# Editing a minibinder against a putative Se/S carrier protein

The target was the putative Se/S carrier protein-like domain-containing protein from a Bacillota bacterium.

Target sequence: MTPELDLYIVTFHSTYWAFEAEQVLKDSGFQCRLRPVPREYSSSCGICAEVKAADLAAILDTLEQHGLEHDAAYGPLKGR

Starting binder: HNPPLSGLSAAEQREYMARRLISMIDELGEMMEDHAESEEADAEILEDMIYGHRILIKALIDVLNQ

Predicted structure:
Amino acid sequence: MTPELDLYIVTFHSTYWAFEAEQVLKDSGFQCRLRPVPREYSSSCGICAEVKAADLAAILDTLEQHGLEHDAAYGPLKGR
Amino acid sequence: HNPPLSGLSAAEQREYMARRLISMIDELGEMMEDHAESEEADAEILEDMIYGHRILIKALIDVLNQ
């Protein structure tokens, strides 16, 4: 059962940035969860934040406001 | 050596990472219990999630050991 069918991932330049981003997003009221980057996507760090597609634009804006530089965003994610 | 992002000191950032590490270990334990009770169809998904948490935990430990 998947209440939110459309998910994106946001990648980061380092592990530290990924965890700082998680904290900022959760403090801002967004749902997110860190996960390893799926093998079909390239990334500098191998850790990404899995987020709702509906929140993506606001999430990226929030990260930028806090001086957090993401690497890339990929989605929407489908089942496998 | 990562930049500070919210004005926290390096010590405060390490404290956050340590607490996050503890929470991920708790999550991993729950996933392992769910896996032990899972049907074959769900087991593969749980194994992937467990593997992912192991990778994240190792990354956190590496950051804390800098």
């Amino acid at each position: 059962m998947t209440p939110e069918l459309d998910l994106y991932i946001v990648t980061f330049h380092s592990t530290y940035w990924a965890f700082e981003a998680e904290q900022v997003l959760k403090d801002s009221g967004f749902q997110c969860r860190l996960r390893p980057v799926p093998r079909e996507y390239s990334s500098s760090c191998g850790i990404c934040a899995e987020v709702k597609a509906a929140d993506l634009a606001a999430i990226l804006d929030t990260l930028e406001q806090h001086g957090l530089e993401h690497d890339a965003a990929y989605g929407p994610l489908k089942g496998r | 050596h990562n930049p500070p992002l919210s004005g926290l000191s390096a010590a405060e950032q390490r404290e956050y990472m340590a607490r996050r590490l503890i929470s991920m270990i708790d999550e991993l334990g729950e996933m392992m219990e769910d896996h032990a009770e899972s049907e074959e169809a769900d087991a593969e998904i749980l194994e992937d999630m467990i593997y992912g948490h192991r990778i994240l935990i190792k990354a956190l430990i590496d950051v804390l050991n800098q």

Every structure and every effect on binding was computed, not measured.

## Step 1: Q13L, R20L, E27Q, I55K

These edits were predicted to impair binding, so the starting binder remained the parent sequence. Its Arg20 had rested on target Phe19 and formed a salt bridge with target Glu22, a pairing leucine cannot make. I55K put a charge where isoleucine had met target Pro36. The variant could not be placed reliably, leaving the cause open.

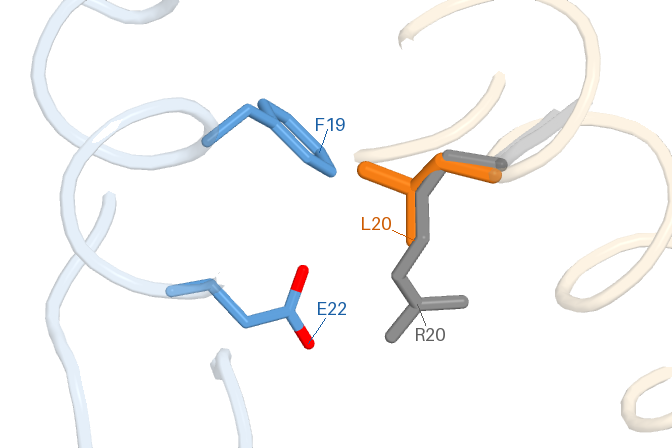
R20L overlaid on the parent's pose, with the old side chain gray, the new one orange, and target Phe19 and Glu22 blue. Here and below, any dashes link polar atoms that lie close in one sampled model; the description keeps to bonds found in a majority of the models.

## Step 2: M17G, M49Q, L56I, L60M

The modelled interaction stayed about level, and the edits were dropped. Binder Gly17 lost methionine's contacts with target Tyr16 and Phe19. Binder Ile56 exchanged target Pro36 for Phe19, a ring also touched by binder Met60 and, newly, Ala59. Gains around that ring may have offset the losses.

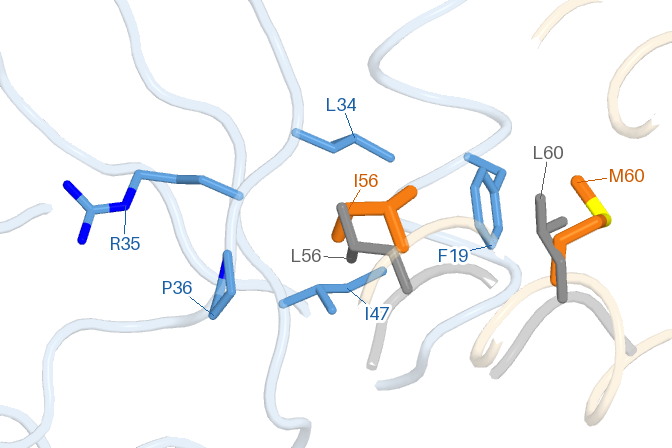
L56I and L60M beside target Phe19, Leu34, Pro36 and Ile47.

## Step 3: L5F, E27Q, L56F, V63L

This variant came out behind in the prediction. It enlarged three of the binder's nonpolar contact residues, including Leu56, which had nestled against target Leu34, Arg35, Pro36 and Ile47. Crowding was plausible, but no dependable pose emerged to show it.

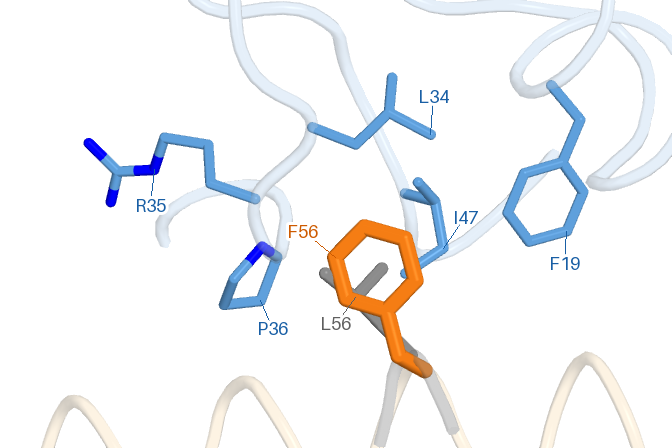
L56F among target Leu34, Arg35, Pro36 and Ile47.

## Step 4: L5Y, L56I

Predicted binding was essentially unchanged, and the parent sequence stood. Binder Tyr5 left target Tyr16 and Glu20 for Trp17 and Gly67, while binder Ser6 gained a hydrogen bond to target Glu20. Binder Ile56 kept leucine's partners and added target Phe19, suggesting that either isomer could fit.

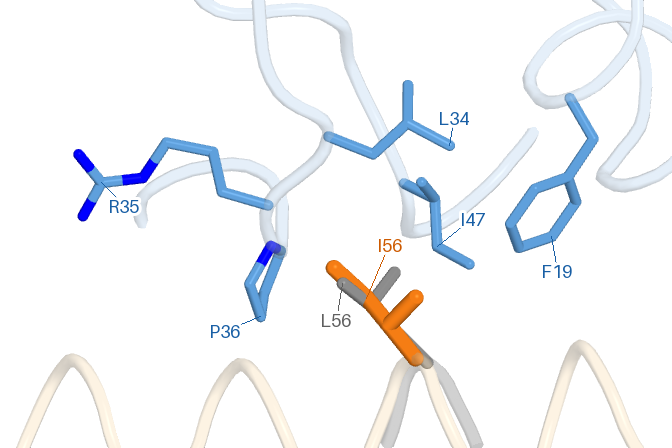
L56I against target Phe19, Leu34, Arg35, Pro36 and Ile47.

## Step 5: N2G, G52P

The pair came out roughly even in the prediction, though with an uncertain pose, and was not kept. Binder Asn2 had made no lasting contact, and binder Gly52 had only grazed target Pro36. Proline usually strains a helix, and the contacts did not explain why no penalty appeared.

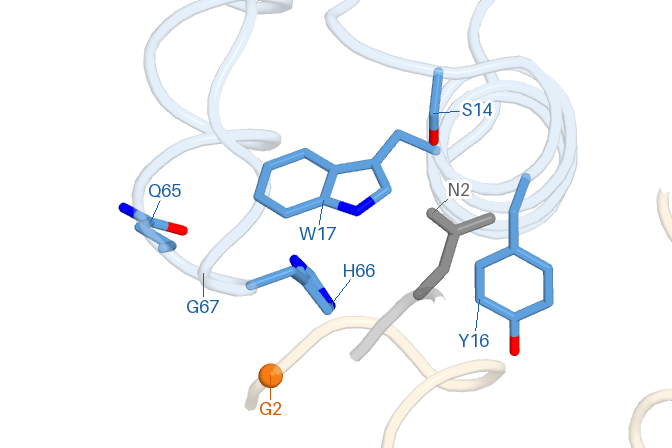
N2G overlaid on the parent's pose, near target Tyr16, Trp17 and His66.

## Step 6: M17F, R20D

The modelled interaction got weaker. Binder Met17 and Arg20 had both leaned on target Phe19. Aspartate reversed the charge facing target Glu22 and may have been repelled, but with no trustworthy pose that could not be separated from phenylalanine's added bulk.

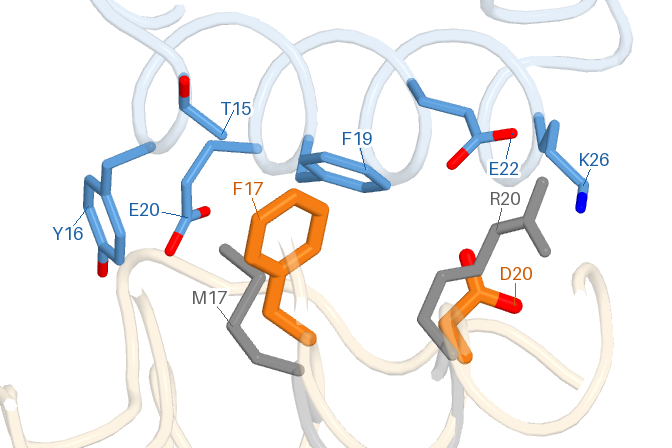
M17F and R20D overlaid on the parent's pose, beside target Tyr16, Phe19 and Glu22.

## Step 7: S6H, G7E

These edits were predicted to improve binding and entered the parent sequence. In the binder's N-terminal loop, Ser6 had merely brushed target Glu20. His6 hydrogen-bonded to it through both side-chain and backbone contacts, and neighbouring Leu5 added a backbone bond to the same glutamate. Binder Glu7 found no steady partner, so a better-anchored loop seemed the likely explanation, although neither edit was tested alone.

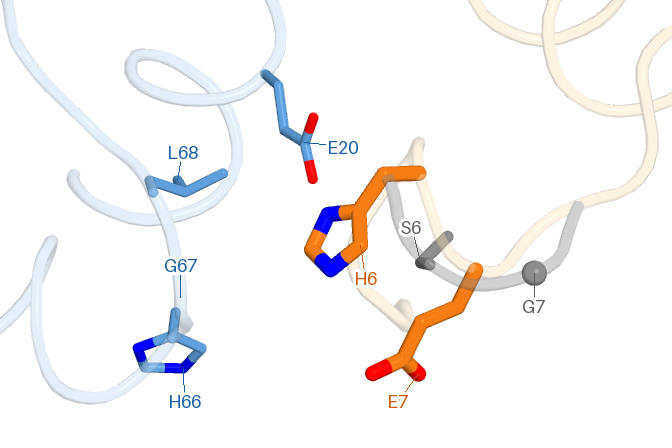
S6H and G7E near target Glu20, with the old binder overlaid on the new pose.

## Step 8: L5D, H6Y, D48E, I55V

The modelled interface deteriorated, and the pose became uncertain. L5D placed an acid where leucine had lain against target Tyr16 and Glu20, possibly repelling the latter, while H6Y removed the hydrogen-bonding histidine. D48E also lengthened the side chain paired with target Arg33.

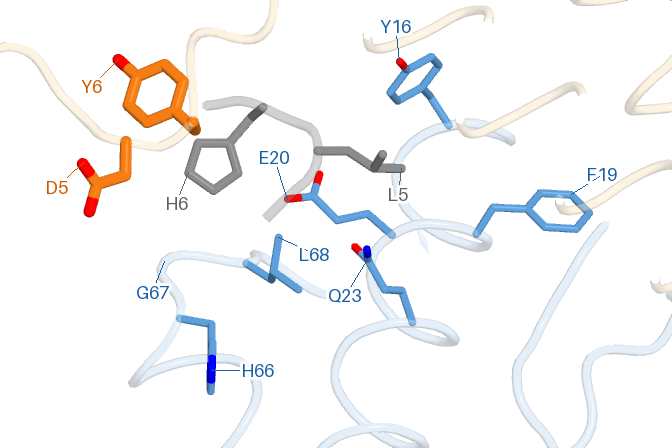
H6Y and L5D overlaid on the parent's pose, near target Tyr16 and Glu20.

## Step 9: L5V, Q13N, I55M, L56S

The prediction put this variant far behind. Binder Leu5 and Gln13, both touching target Tyr16, were shortened, and a small polar serine replaced the leucine facing target Leu34 and Ile47. Lost nonpolar packing was a reasonable inference, though the new contacts could not be established.

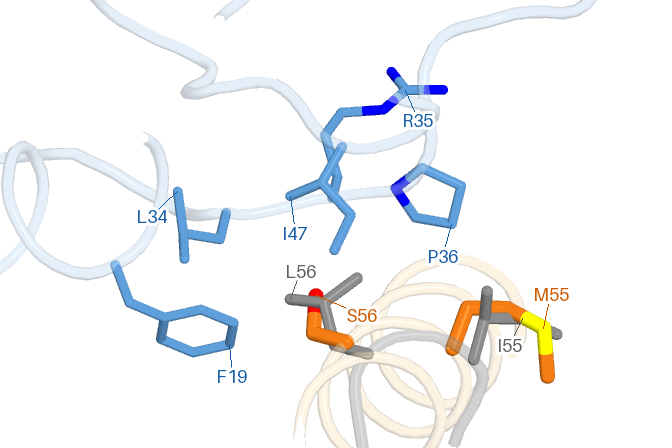
L56S and I55M overlaid on the parent's pose, beside target Leu34, Pro36 and Ile47.

## Step 10: L5E, H6N, M17L, I55L

This set was predicted to impair binding and gave no clear pose. Again the binder's loop gained an acid and lost its histidine next to target Glu20. The helix edits were chemically milder, but they altered residues touching target Phe19 and Pro36 and could also have contributed.

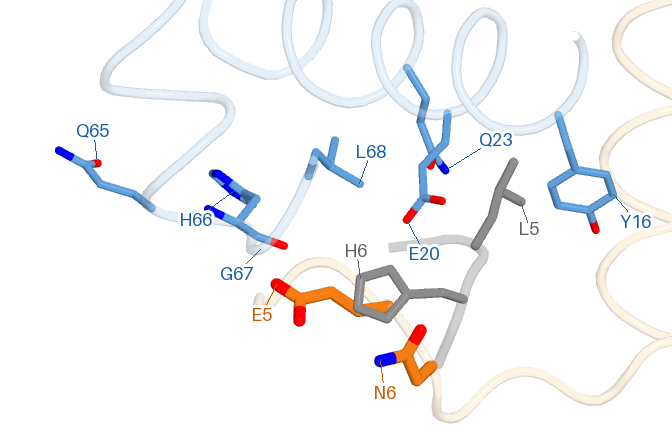
L5E and H6N overlaid on the parent's pose, near target Tyr16, Glu20 and Gln23.

## Step 11: Q13S, L56A, L60V, V63L

The modelled interaction got much weaker. Three edits trimmed side chains that had covered target Tyr16, Phe19 and the patch around Leu34 and Ile47. The shorter replacements may have left those surfaces exposed, although the binder's placement was unresolved.

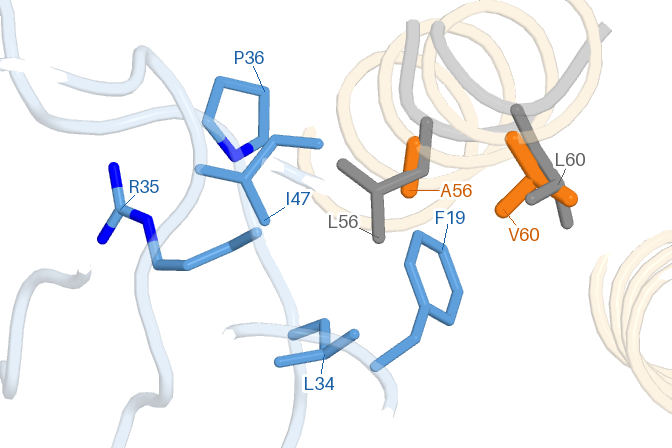
L56A and L60V overlaid on the parent's pose, beside target Phe19, Leu34 and Ile47.

## Step 12: P3I, A10K, R20G, E47D

This variant came out far ahead in the prediction and became the parent sequence. The binder shifted on the target. Its Asp47 formed a salt bridge and a backbone hydrogen bond with target Arg39, where glutamate had had no steady partner. Binder Leu5 reached target Phe19 and moved its backbone bond from target Glu20 to Gln23, while binder Ile3 and Lys10 made little or no contact.

R20G gave up the bridge to target Glu22, so that bridge was evidently dispensable. Since variants with leucine or aspartate here had fallen behind, glycine may have helped by making room for the shift, but no edit was isolated.

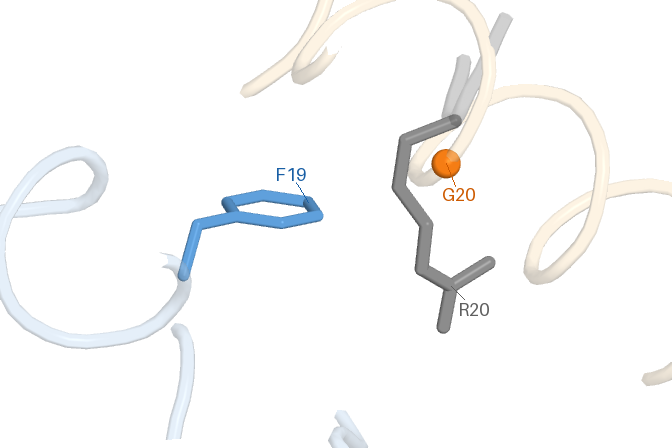
R20G beside target Phe19, with the old binder overlaid on the new pose.

## Step 13: M17R, E44D, Y51N, A59M

The modelled interface deteriorated sharply, leaving no credible pose. Binder Met17 had sat among target Thr15, Tyr16 and Phe19, probably a costly place to bury arginine's charge. The other edits shortened the partners of target Arg80 and Arg39 and added bulk against target Ile47.

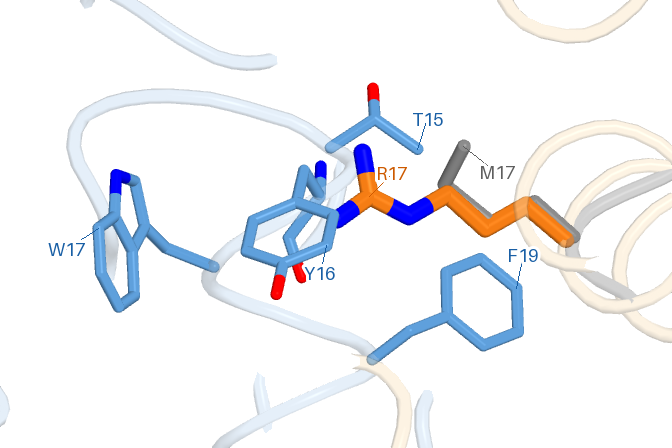
M17R overlaid on the parent's pose, among target Thr15, Tyr16 and Phe19.

## Step 14: H6Y, I45T, D48S, L56F

Together these edits were predicted to impair binding. Binder Tyr6 lost histidine's hydrogen bonds to target Tyr16 and Glu20. Binder Ser48 gave up salt bridges to target Arg39 and Arg80, and binder Thr45 lost touch with the latter. Although binder Phe56 extended its contacts to target Arg35 and Ile47, that apparently did not repay the polar losses.

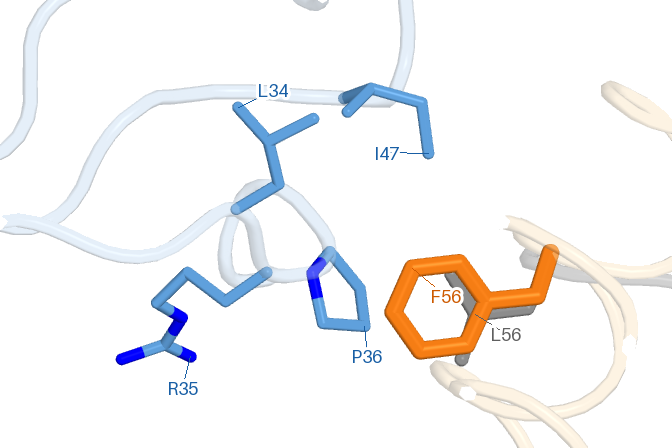
L56F against target Arg35, Pro36 and Ile47.

## Step 15: G52E, I55T, A59V, D62E

The modelled interface improved, and all four edits were carried forward. Where glycine had scarcely reached target Pro36, binder Glu52 lay against it and bridged to target Arg35 and Arg80. Binder Thr55 kept contact with target Gly46, binder Val59 moved from target Ile47 to Thr15 and Gly46, and binder Glu62 stayed unengaged. Matching an acid to this basic patch plausibly helped, even though binder Glu44 and Asp48 lost their own bridges to target Arg80.

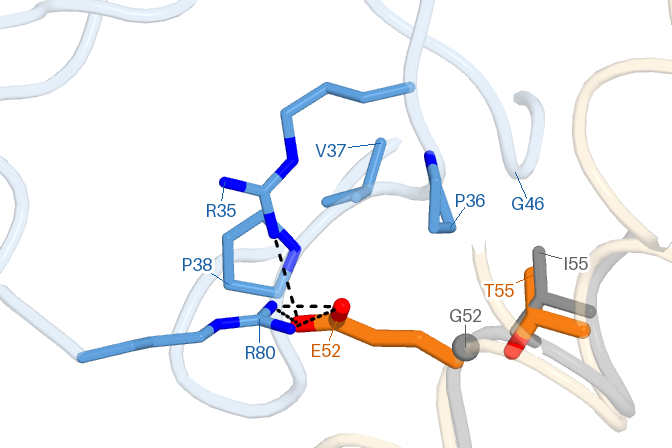
G52E and I55T beside target Arg35, Pro36, Gly46 and Arg80.

## Step 16: L28P, D48S, E52A, T55N

This combination fell far behind in the prediction. It removed acids paired with target Arg35, Arg39 and Arg80 and put a proline in the binder's first helix. Lost charge pairing or a distorted helix could have been responsible, and the pose was too doubtful to decide.

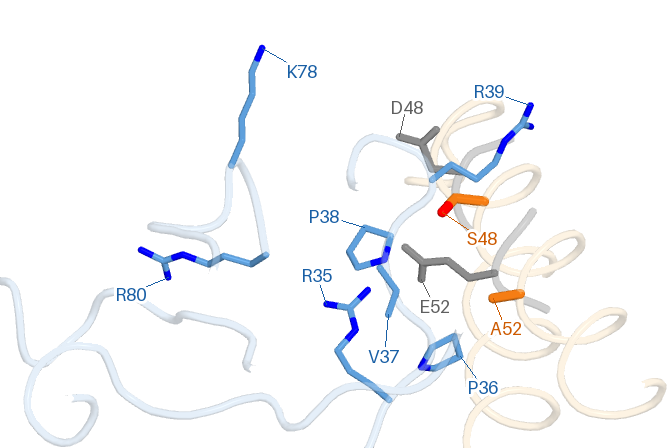
E52A and D48S near target Arg35, Arg39 and Arg80.

## Step 17: Y16H, L21F, D47E, D48E

Here the modelled interaction became far weaker. Both binder acids kept their charge yet lost their bridges to target Arg39, and binder Glu48 ended up near the like-charged target Glu40, suggesting that length mattered. Binder His16 lost tyrosine's hydrogen bond to target Gln23. Binder Phe21 gained target Thr15 and Ile47, but binder Met24 and Val59 lost packing nearby.

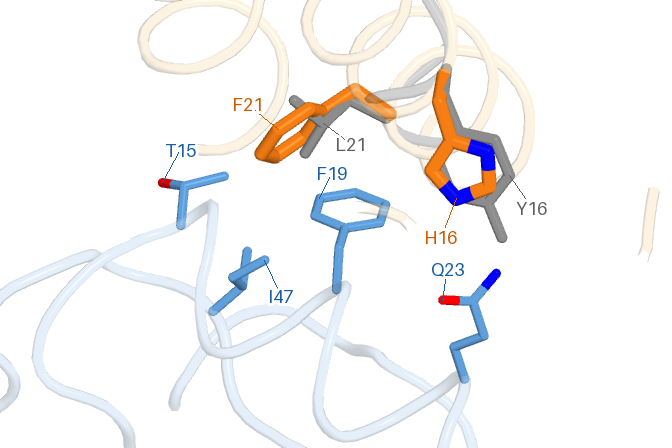
L21F and Y16H beside target Thr15, Phe19, Gln23 and Ile47.

## Step 18: P4H, L5S, L28Y, Y51L

These edits were predicted to impair binding severely. Binder Leu5 had spanned target Tyr16, Phe19 and Glu20, a surface serine was probably too small to cover, and Y51L removed the ring resting on target Arg39. Binder Pro4 and Leu28 had made only glancing contacts. Without a reliable pose, the blame could not be divided.

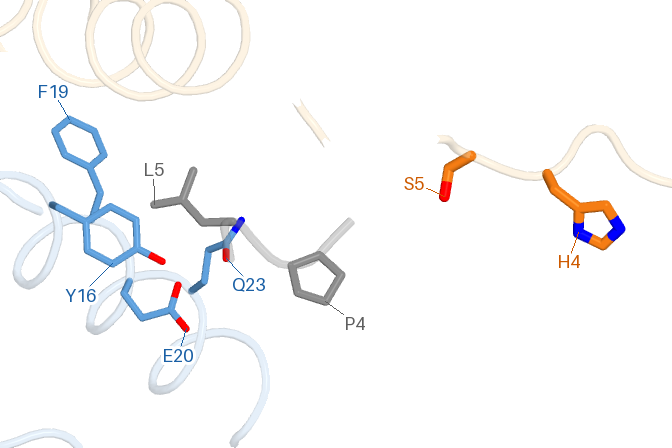
L5S and P4H overlaid on the parent's pose, near target Tyr16, Phe19, Glu20 and Gln23.

## The resulting design and what the predictions favored

The best design combined the edits of steps 7, 12 and 15, and it came out far ahead of the start in the prediction, with a confidently modelled interface.

Final binder: HNIPLHELSKAEQREYMARGLISMIDELGEMMEDHAESEEADAEILDDMIYEHRTLIKVLIEVLNQ

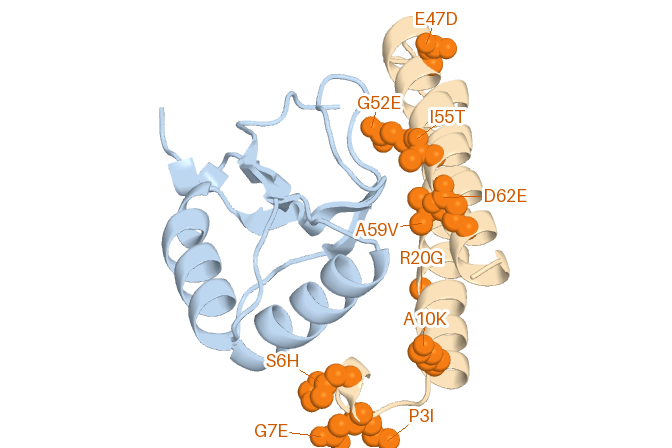
The whole final complex, with the target pale blue, the binder pale orange and the side chains that differ from the start as orange spheres.

Because edits always came in groups, preferences at single positions remained inferences. Around target Thr15, Tyr16 and Phe19, the predictions favored nonpolar cover from binder Leu5, Tyr16, Met17, Leu21, Met24, Val59 and Val63. Alongside it they favored hydrogen bonds, from binder His6 to target Glu20 and from the binder's loop and Tyr16 to target Gln23.

Facing target Arg35, Arg39 and Arg80, they favored acids of suitable length on the binder's second helix: aspartate at 47 and 48 and glutamate at 52, with Tyr51 packed alongside. Binder position 56, beside target Pro36, suited leucine and tolerated isoleucine in the earlier pose, while the best design had only glycine at 20.

The predictions argued against variants with an acid or a small side chain at binder position 5, a replacement for His6, arginine at 17, a tiny or aromatic residue at 56, or the loss of the salt bridges to the target's Arg35, Arg39 and Arg80 patch.